How does an antibody grip a surface where greasy side chains lie among charged groups and exposed backbone? This site on a DUF493 domain-containing protein from Planctomycetaceae presents strands bearing leucine, isoleucine, lysine and arginine, bordered by loops and helices. A binder has to cover the nonpolar parts without leaving polar groups buried and unpaired.

Target sequence: MKNHLPPQDLLEATHDFPCPYTFKIIGLANESFIQDVVSAVRKGMQFDFDPPYESRESSGGKHIALTFEPVAENSTQVLSVYSEIQTIEGVILLL

Starting antibody Fv: VH: EVQLVQSGAEVKKPGASVKVSCKASGYDFLSYAMHWVRQAPGQGLEWIGGILPIIEEPKYRQKFQGRVTMTADTSTSTVYMELSSLRSEDTAVYYCARAEVGVGSGIFASPFDVWGQGTLVTVSS VL: DVQVTQSPSSLSASVGDRVTITCRSSQSLRLDPDLELLSWYLHKPGKAPQLLIYEVSNRASGVPDRFSGSGSGTDFTLTISSLQPEDFATYYCMQTASAPPTFGQGTKVEIK

A model of the two together, with the target as the first chain:
């Protein structure tokens, strides 16, 4: 993973939790990657349902961006989602 | 060695368009953002916009919105900036510059750590 | 947009002099107590700009020790402890705390 996670105090200084929080994840455009990311966000958020997301493929179709905007209850929940996403081998960028 | 090599100088008439290229080498092109900055004669540096090449997602400064287009060709590790409806005040040296991408901060938070050599665009009647 | 103003606009100095350039932003660049997004660049005509300092005080790779940065909030300083012949250039600060990125107007350091 090339990106460093935001520190908890930065998250708290820049957000009024609970609030919508945007997770944007880029990786190879395949169904396995999509399922892994959906599972990671669901697990990190402790949802009992698959979180909704939007997707956008690169023009050549090789890469995909997945965007989730769940309501995060606190900064700990945000960091839990990031931690789950970091375990996914196919993640190229985490925005 | 990380390098950004830009296309050569251009002379254009008002109303025309220009497309400047920036070829990257020596690093993982898809892991970084690319920004464009210009300097008009006797003026300071002005940010124009930036792009995330991996997903071809550009962001533009408001004053250039509608006149600038940034694209990337991942197969050649090249970013392009096209500026249309040129005016004499668009005469400037145009630079590409690389920046790291930050988690939760996108393409804006990082310094511009490597710059291209610059491309002089002259707009005259 | 966040405005960034440098002082002075130009200065004359001799080799060996200590040079100080200030950068003032229209709003705080502090995102949290340990993160302020202000960088400094060196630019010579006909050359690519060069990153000197990032996050207020961190020297970029290969930048000599004579360059240092300091400050917080809205007021920041670039110091060159002993000016060398290659340091005659224009210096810019840039903020990235708030989109869009904005530069100071530049400070030209000239040979006295």
């Amino acid at each position: 993973m090339k990106n460093h996670l935001p520190p908890q105090d930065l998250l708290e200084a820049t957000h009024d939790f609970p609030c919508p929080y945007t997770f944007k994840i880029i990786g190879l455009a395949n169904e396995s990657f999509i399922q892994d990311v959906v599972s990671a966000v669901r697990k990190g958020m402790q949802f009992d349902f698959d979180p909704p997301y939007e997707s956008r493929e690169s023009s050549g179709g090789k890469h995909i961006a997945l965007t989730f905007e769940p309501v995060a209850e606190n900064s700990t929940q945000v960091l839990s989602v990031y931690s789950e996403i970091q375990t996914i081998e196919g993640v190229i960028l985490l925005l | 060695e990380v390098q950004l090599v830009q296309s050569g100088a251009e002379v254009k008439k008002p109303g025309a368009s220009v497309k400047v290229s920036c070829k990257a080498s020596g690093y993982d092109f898809l892991s970084y953002a690319m920004h464009w900055v210009r300097q008009a004669p006797g003026q300071g540096l002005e940010w124009i916009g930036g792009i995330l090449p991996i997903i071809e997602e550009p962001k533009y400064r408001q004053k250039f919105q509608g006149r600038v287009t940034m694209t990337a060709d991942t197969s050649t590790s090249t970013v392009y900036m096209e500026l249309s409806s040129l005016r004499s005040e668009d005469t400037a040296v145009y630079y590409c510059a690389r920046a790291e991408v930050g988690v939760g901060s996108g393409i804006f938070a990082s310094p511009f750590d490597v710059w291209g050599q610059g491309t002089l665009v002259t707009v005259s009647s | 947009d966040v405005q960034v103003t440098q002082s002075p606009s130009s200065l004359s100095a001799s080799v060996g002099d200590r040079v100080t350039i200030t950068c003032r932003s229209s709003q705080s660049l502090r995102l949290d107590p340990d993160l302020e997004l202000l960088s400094w660049y060196l630019h010579k005509p006909g050359k690519a700009p060069q990153l000197l300092i990032y996050e207020v005080s961190n020297r970029a790779s290969g930048v000599p020790d004579r360059f240092s940065g300091s400050g917080s909030g809205t007021d920041f300083t670039l110091t060159i402890s002993s000016l060398q012949p290659e340091d005659f250039a224009t210096y810019y600060c840039m903020q990235t705390a708030s989109a869009p990125p904005t530069f100071g107007q530049g400070t030209k350091v000239e040979i006295k």

All structures and outcomes here are computed, with a model's assessment of the interface deciding each comparison in place of an experiment. Binder residues are marked VH or VL and numbered sequentially along each chain; unmarked residues are the target's. Each round mutates the incumbent, the best design so far.

Problem: VH I55 nestles among I26, R56 to S58 and H63 to A65, while VH V101 touches L95. What does VH I55Y/V101I do?

Solution: Predicted affinity falls sharply. The variant cannot be placed reliably on the target. Crowding is plausible, but neither mutation can be blamed individually.

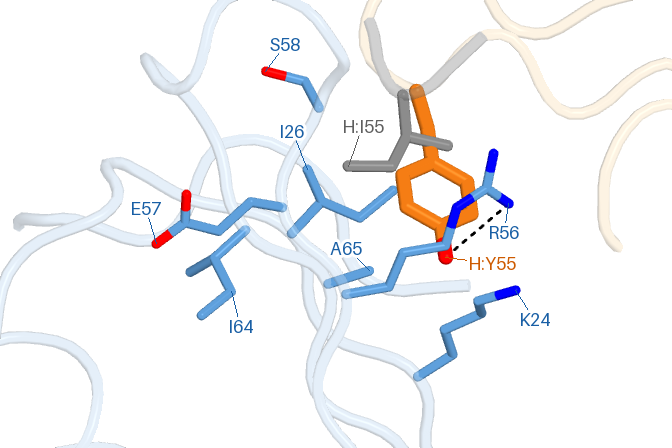
VH I55Y near I26, R56 and A65, with the old side chain gray, the new one orange and target residues blue. Only one of the repeated predictions is pictured each time, with dashes for its possible hydrogen bonds; the description keeps to bonds found in a majority of the models.

Problem: VH V103 sits against N3, H4, P6, Y82 and L94. How does VH V103Y fare?

Solution: It is predicted to bind worse. No trustworthy pose emerges, though tyrosine may be too bulky for this niche.

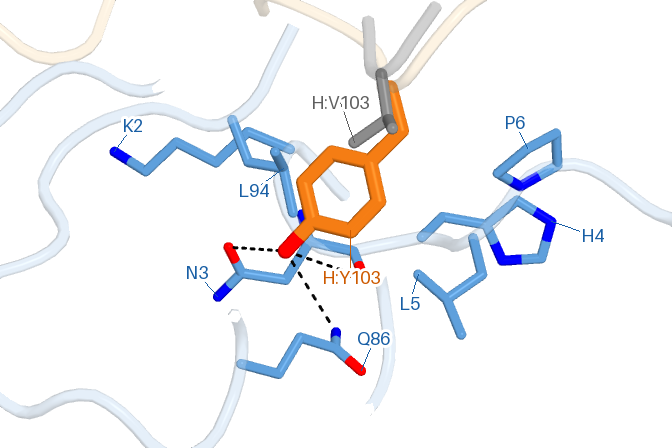
VH V103Y beside H4, P6 and L94.

Problem: What about VH I55L, which rearranges the side chain lying between I26, R56 and H63?

Solution: The swap is expected to hurt, and its contacts are uncertain. Leucine matches isoleucine in size and greasiness, so shape probably matters here.

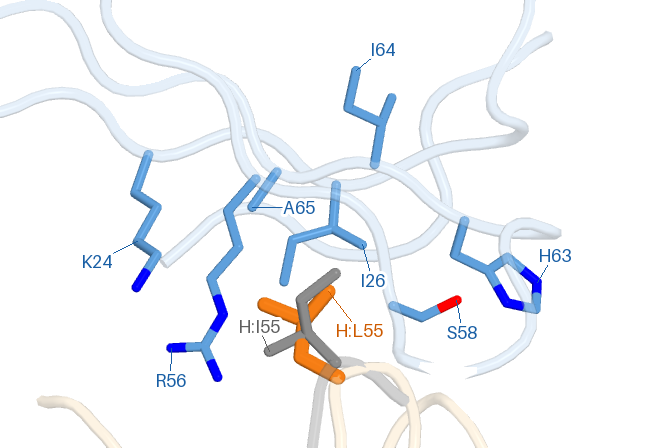
VH I55L among I26, R56 and H63.

Problem: VH L52 rests on L93 and L95, and VH G104 shares a backbone hydrogen bond with L95. What follows from VH L52S/G104F?

Solution: This pair is far inferior by the score, with no dependable pose. Phenylalanine may obstruct the close backbone approach that glycine allows, although the serine could contribute too.

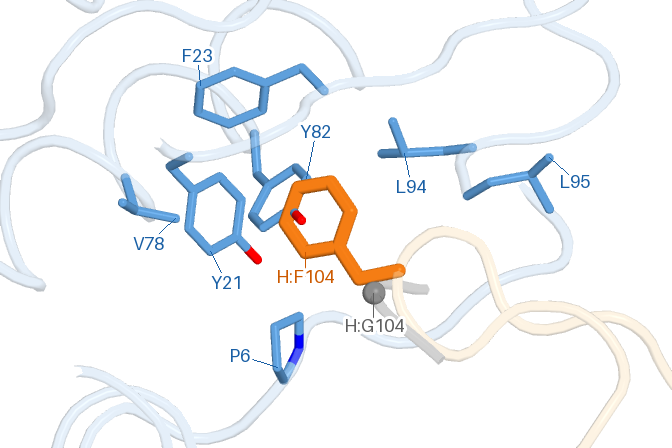
VH G104F, overlaid on the earlier design's pose, near Y82, L94 and L95.

Problem: VH S31 only grazes L93. What happens with VH S31R?

Solution: Predicted affinity rises, making this the incumbent. Arginine lies against I92 and hydrogen-bonds to its backbone, while VH V103 loses touch with N3. The longer reach probably supplies an attachment that serine cannot make.

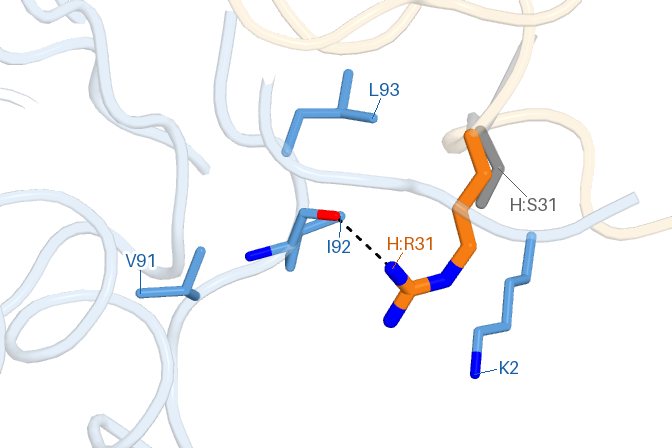
VH S31R beside V91, I92 and L93.

Problem: Does VH L52M matter, given the leucine's contacts with L93 and L95?

Solution: Predicted binding is about level, so leucine stays. Methionine merely brushes both residues, and nearby contacts shift, suggesting some tolerance here.

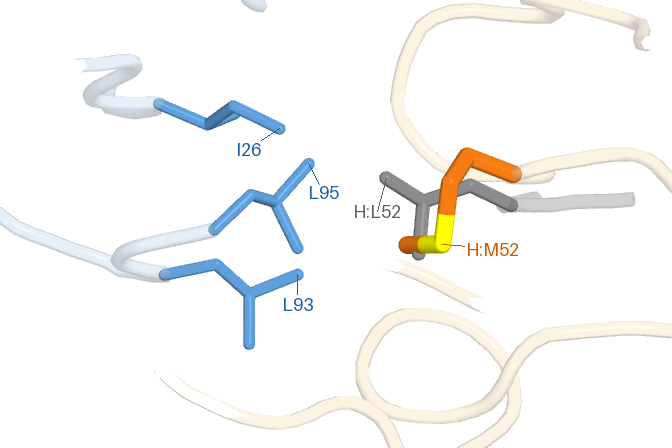
VH L52M near I26, L93 and L95.

Problem: VH I54 touches I26, H63 and I92. What comes of removing one carbon with VH I54V?

Solution: The mutation is predicted to boost binding and is carried forward. Valine keeps the same partners. Elsewhere, VH E56 settles against S59, VH V101 moves from L95 to L93, and VH L52 leaves L93. The smaller residue may let the loop seat more comfortably.

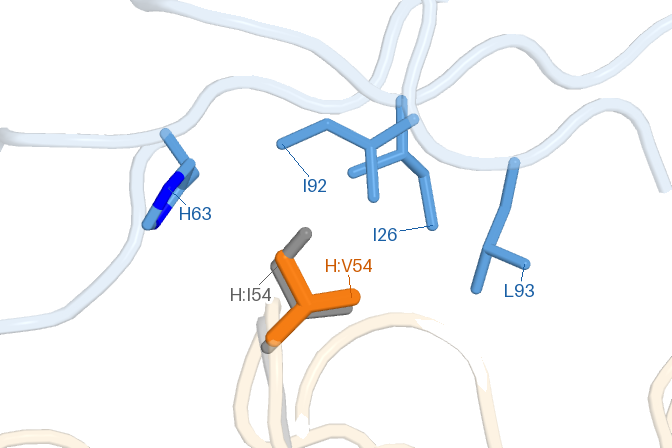
VH I54V among I26, H63 and I92.

Problem: VL D32 and VL L35 both meet L10, on a target helix. How does VL D32S/L35K compare?

Solution: It is superior by the score and becomes the incumbent. Both new residues still touch L10, and VH L52 regains L93. A less negative loop may suit the nearby acidic D9, but the two contributions cannot be separated.

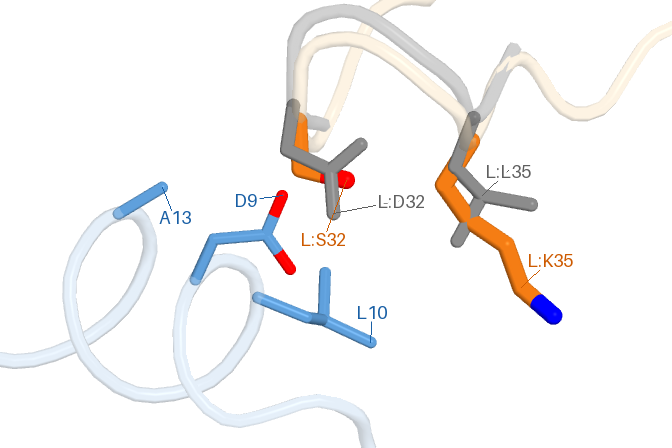
VL D32S/L35K beside D9, L10 and A13.

Problem: VH E57 forms a salt bridge with K24. What is the effect of VH E57Y?

Solution: Predicted affinity falls. Tyrosine just skims R56, and VH E56 loses its packing against S59. The missing charge pair is the likeliest cause.

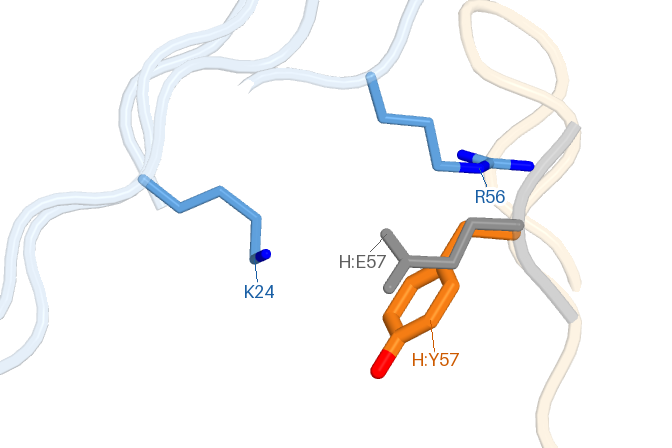
VH E57Y near K24 and R56.

Problem: VH L30 lightly brushes H63, I92 and L93, while VH V54 contacts I26, H63 and I92. Where does VH L30I/V54M land?

Solution: It is predicted to bind much worse. Isoleucine meets H63 and I92, and methionine gives up I92 while reaching S58 and I64. Meanwhile VH I55 loses S58, H63 and I64. Methionine may be displacing its neighbor, though neither mutation is tested alone.

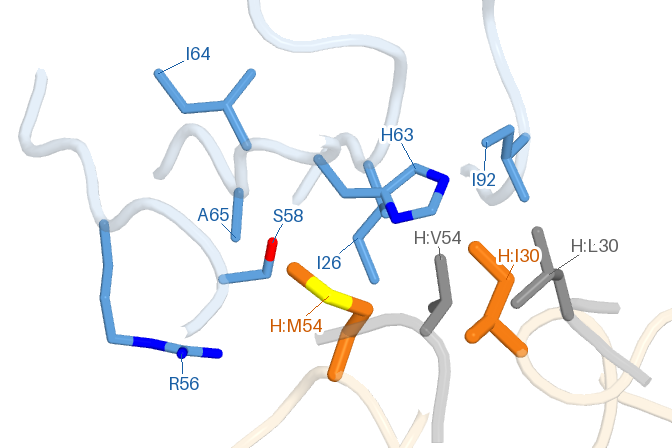
VH L30I/V54M among I26, S58, H63 and I92.

Problem: VH V101 now leans on L93. What does VH V101W bring?

Solution: Predicted affinity drops steeply. Tryptophan touches both L93 and L95, so the contacts do not explain the loss. Its bulk might strain the binder's loop.

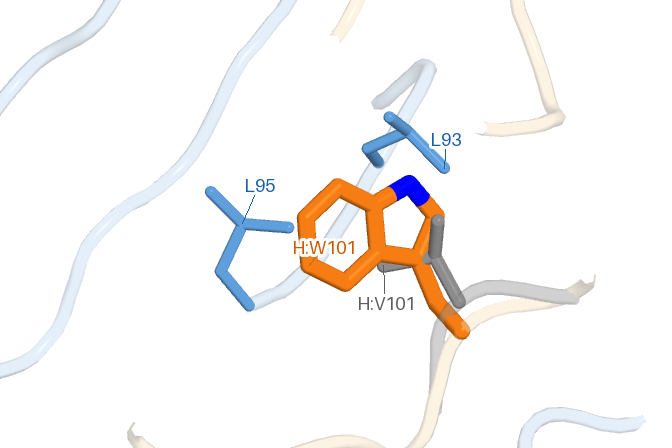
VH V101W beside L93 and L95.

Problem: VH I55 fills its patch around I26 and A65, and VL D34 lies near the like-charged D9. What about VH I55S/VL D34H?

Solution: Together they are predicted to diminish binding. Serine retains the backbone hydrogen bond to R56 but none of the packing, and histidine scarcely reaches D9. The lost nonpolar contact probably outweighs new links from VH E57 to R56 and VH G104 to L94, though histidine's share is unknown.

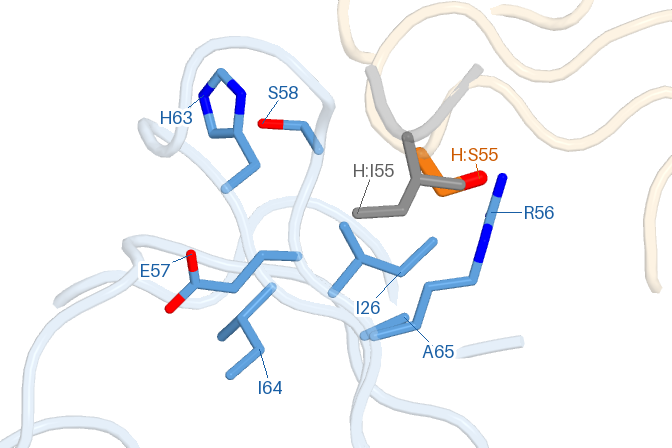
VH I55S among I26, R56, H63 and A65.

Problem: VL K35 lies against L10. How does VL K35F perform?

Solution: Predicted affinity hardly moves, and lysine remains. Phenylalanine also contacts L10, suggesting that a positive charge is not essential at this position.

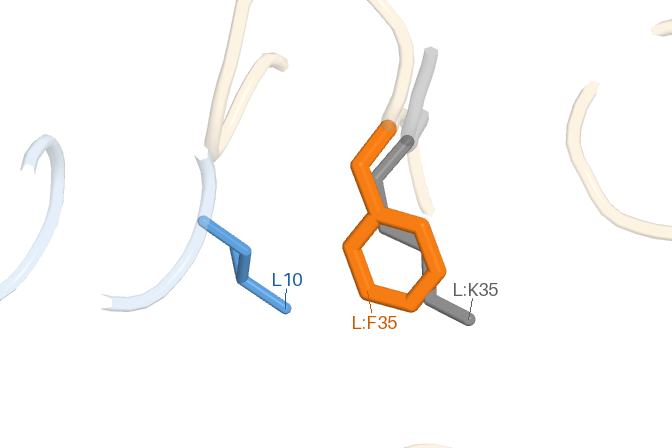
VL K35F beside L10.

Problem: VH L52 again covers L93 and L95. What changes with VH L52T?

Solution: The two are roughly tied by the score, so the incumbent stands. Threonine makes only glancing contact with I26 and L93, while VH G104 adds a backbone bond to L94. As with methionine, looser packing here seems to cost little.

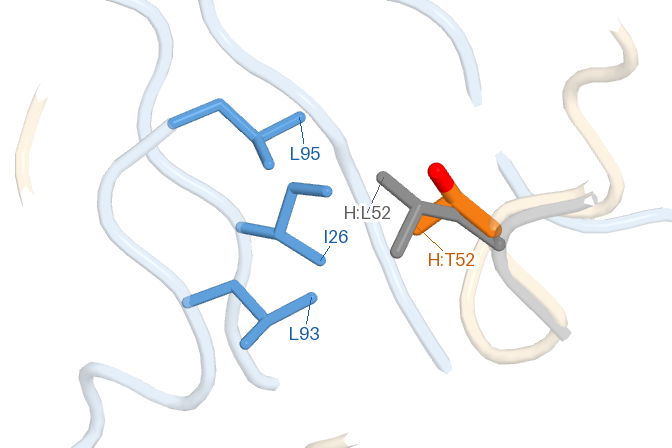
VH L52T near I26, L93 and L95.

Problem: VH E56 hydrogen-bonds to the side chain and backbone of S59, and through its own backbone to R56. What does VH E56D do?

Solution: Expected binding is essentially unchanged, and glutamate is kept. Aspartate loses S59 but holds the R56 bond, and VH V54 gains a backbone bond to H63. The S59 contacts appear dispensable or replaceable.

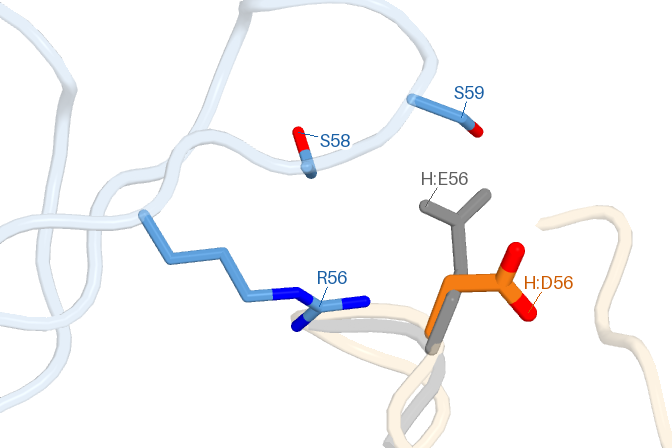
VH E56D beside R56, S58 and S59.

Problem: VH V103 is surrounded by H4, L5, P6, Y82 and L94. How does the site respond to VH V103K?

Solution: Lysine is expected to hurt badly. Only the H4 and L94 contacts survive. Taken with the tyrosine result, this suggests a niche suited to a compact, nonpolar residue.

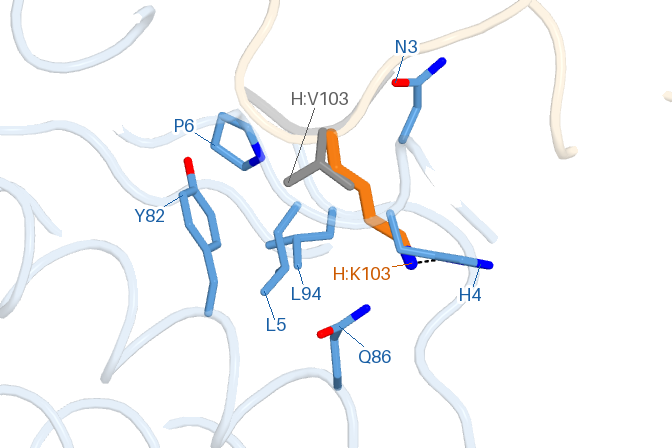
VH V103K among H4, P6, Y82 and L94.

Problem: VL D34 still sits close to D9. What happens when VL D34N removes its charge?

Solution: Predicted binding stays about the same, and aspartate is retained. Asparagine makes only faint contact with D9, so any repulsion it relieves is probably weak.

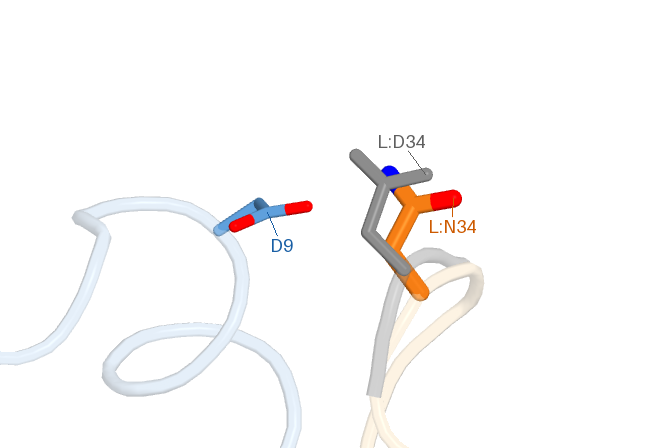
VL D34N beside D9.

The best design overall combines VH S31R/I54V with VL D32S/L35K. It has a confidently modelled interface and is predicted to bind far better than the start.

Final sequence: VH: EVQLVQSGAEVKKPGASVKVSCKASGYDFLRYAMHWVRQAPGQGLEWIGGILPVIEEPKYRQKFQGRVTMTADTSTSTVYMELSSLRSEDTAVYYCARAEVGVGSGIFASPFDVWGQGTLVTVSS VL: DVQVTQSPSSLSASVGDRVTITCRSSQSLRLSPDKELLSWYLHKPGKAPQLLIYEVSNRASGVPDRFSGSGSGTDFTLTISSLQPEDFATYYCMQTASAPPTFGQGTKVEIK

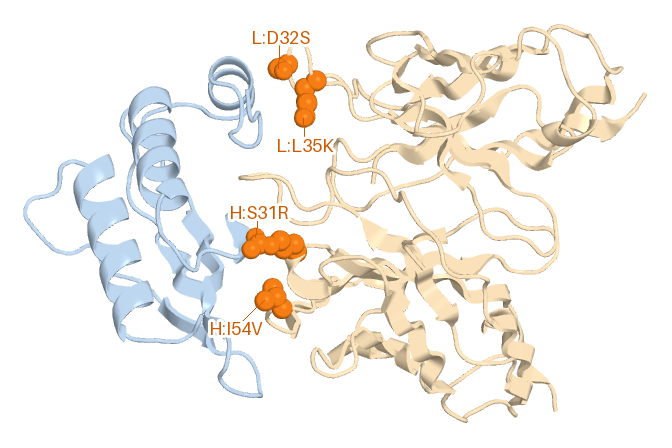
The final complex, with the target pale blue, the binder pale orange and side chains that differ from the start as orange spheres.

So what does this target want? At the core, the predictions favor closely fitted, branched nonpolar residues: valine at VH 54 and isoleucine at VH 55 over I26 and H63, valine at VH 101 on L93, and valine at VH 103 among P6, Y82 and L94. Glycine at VH 104 pairs with the backbone of L95 and is probably worth keeping.

Around that core, they favor arginine at VH 31 reaching the I92 backbone, glutamate at VH 57 opposite K24, and a VL loop that touches L10, with serine at VL 32 and either lysine or phenylalanine at VL 35. VH 52, VH 56 and VL 34 tolerate the single substitutions tried.

The changes to avoid, by these predictions, are enlarging or reshaping the core residues, making them polar or charged, and giving up the K24 salt bridge. Touching more of the target is no guarantee of higher predicted affinity, and a smaller side chain with the same partners can be the better fit.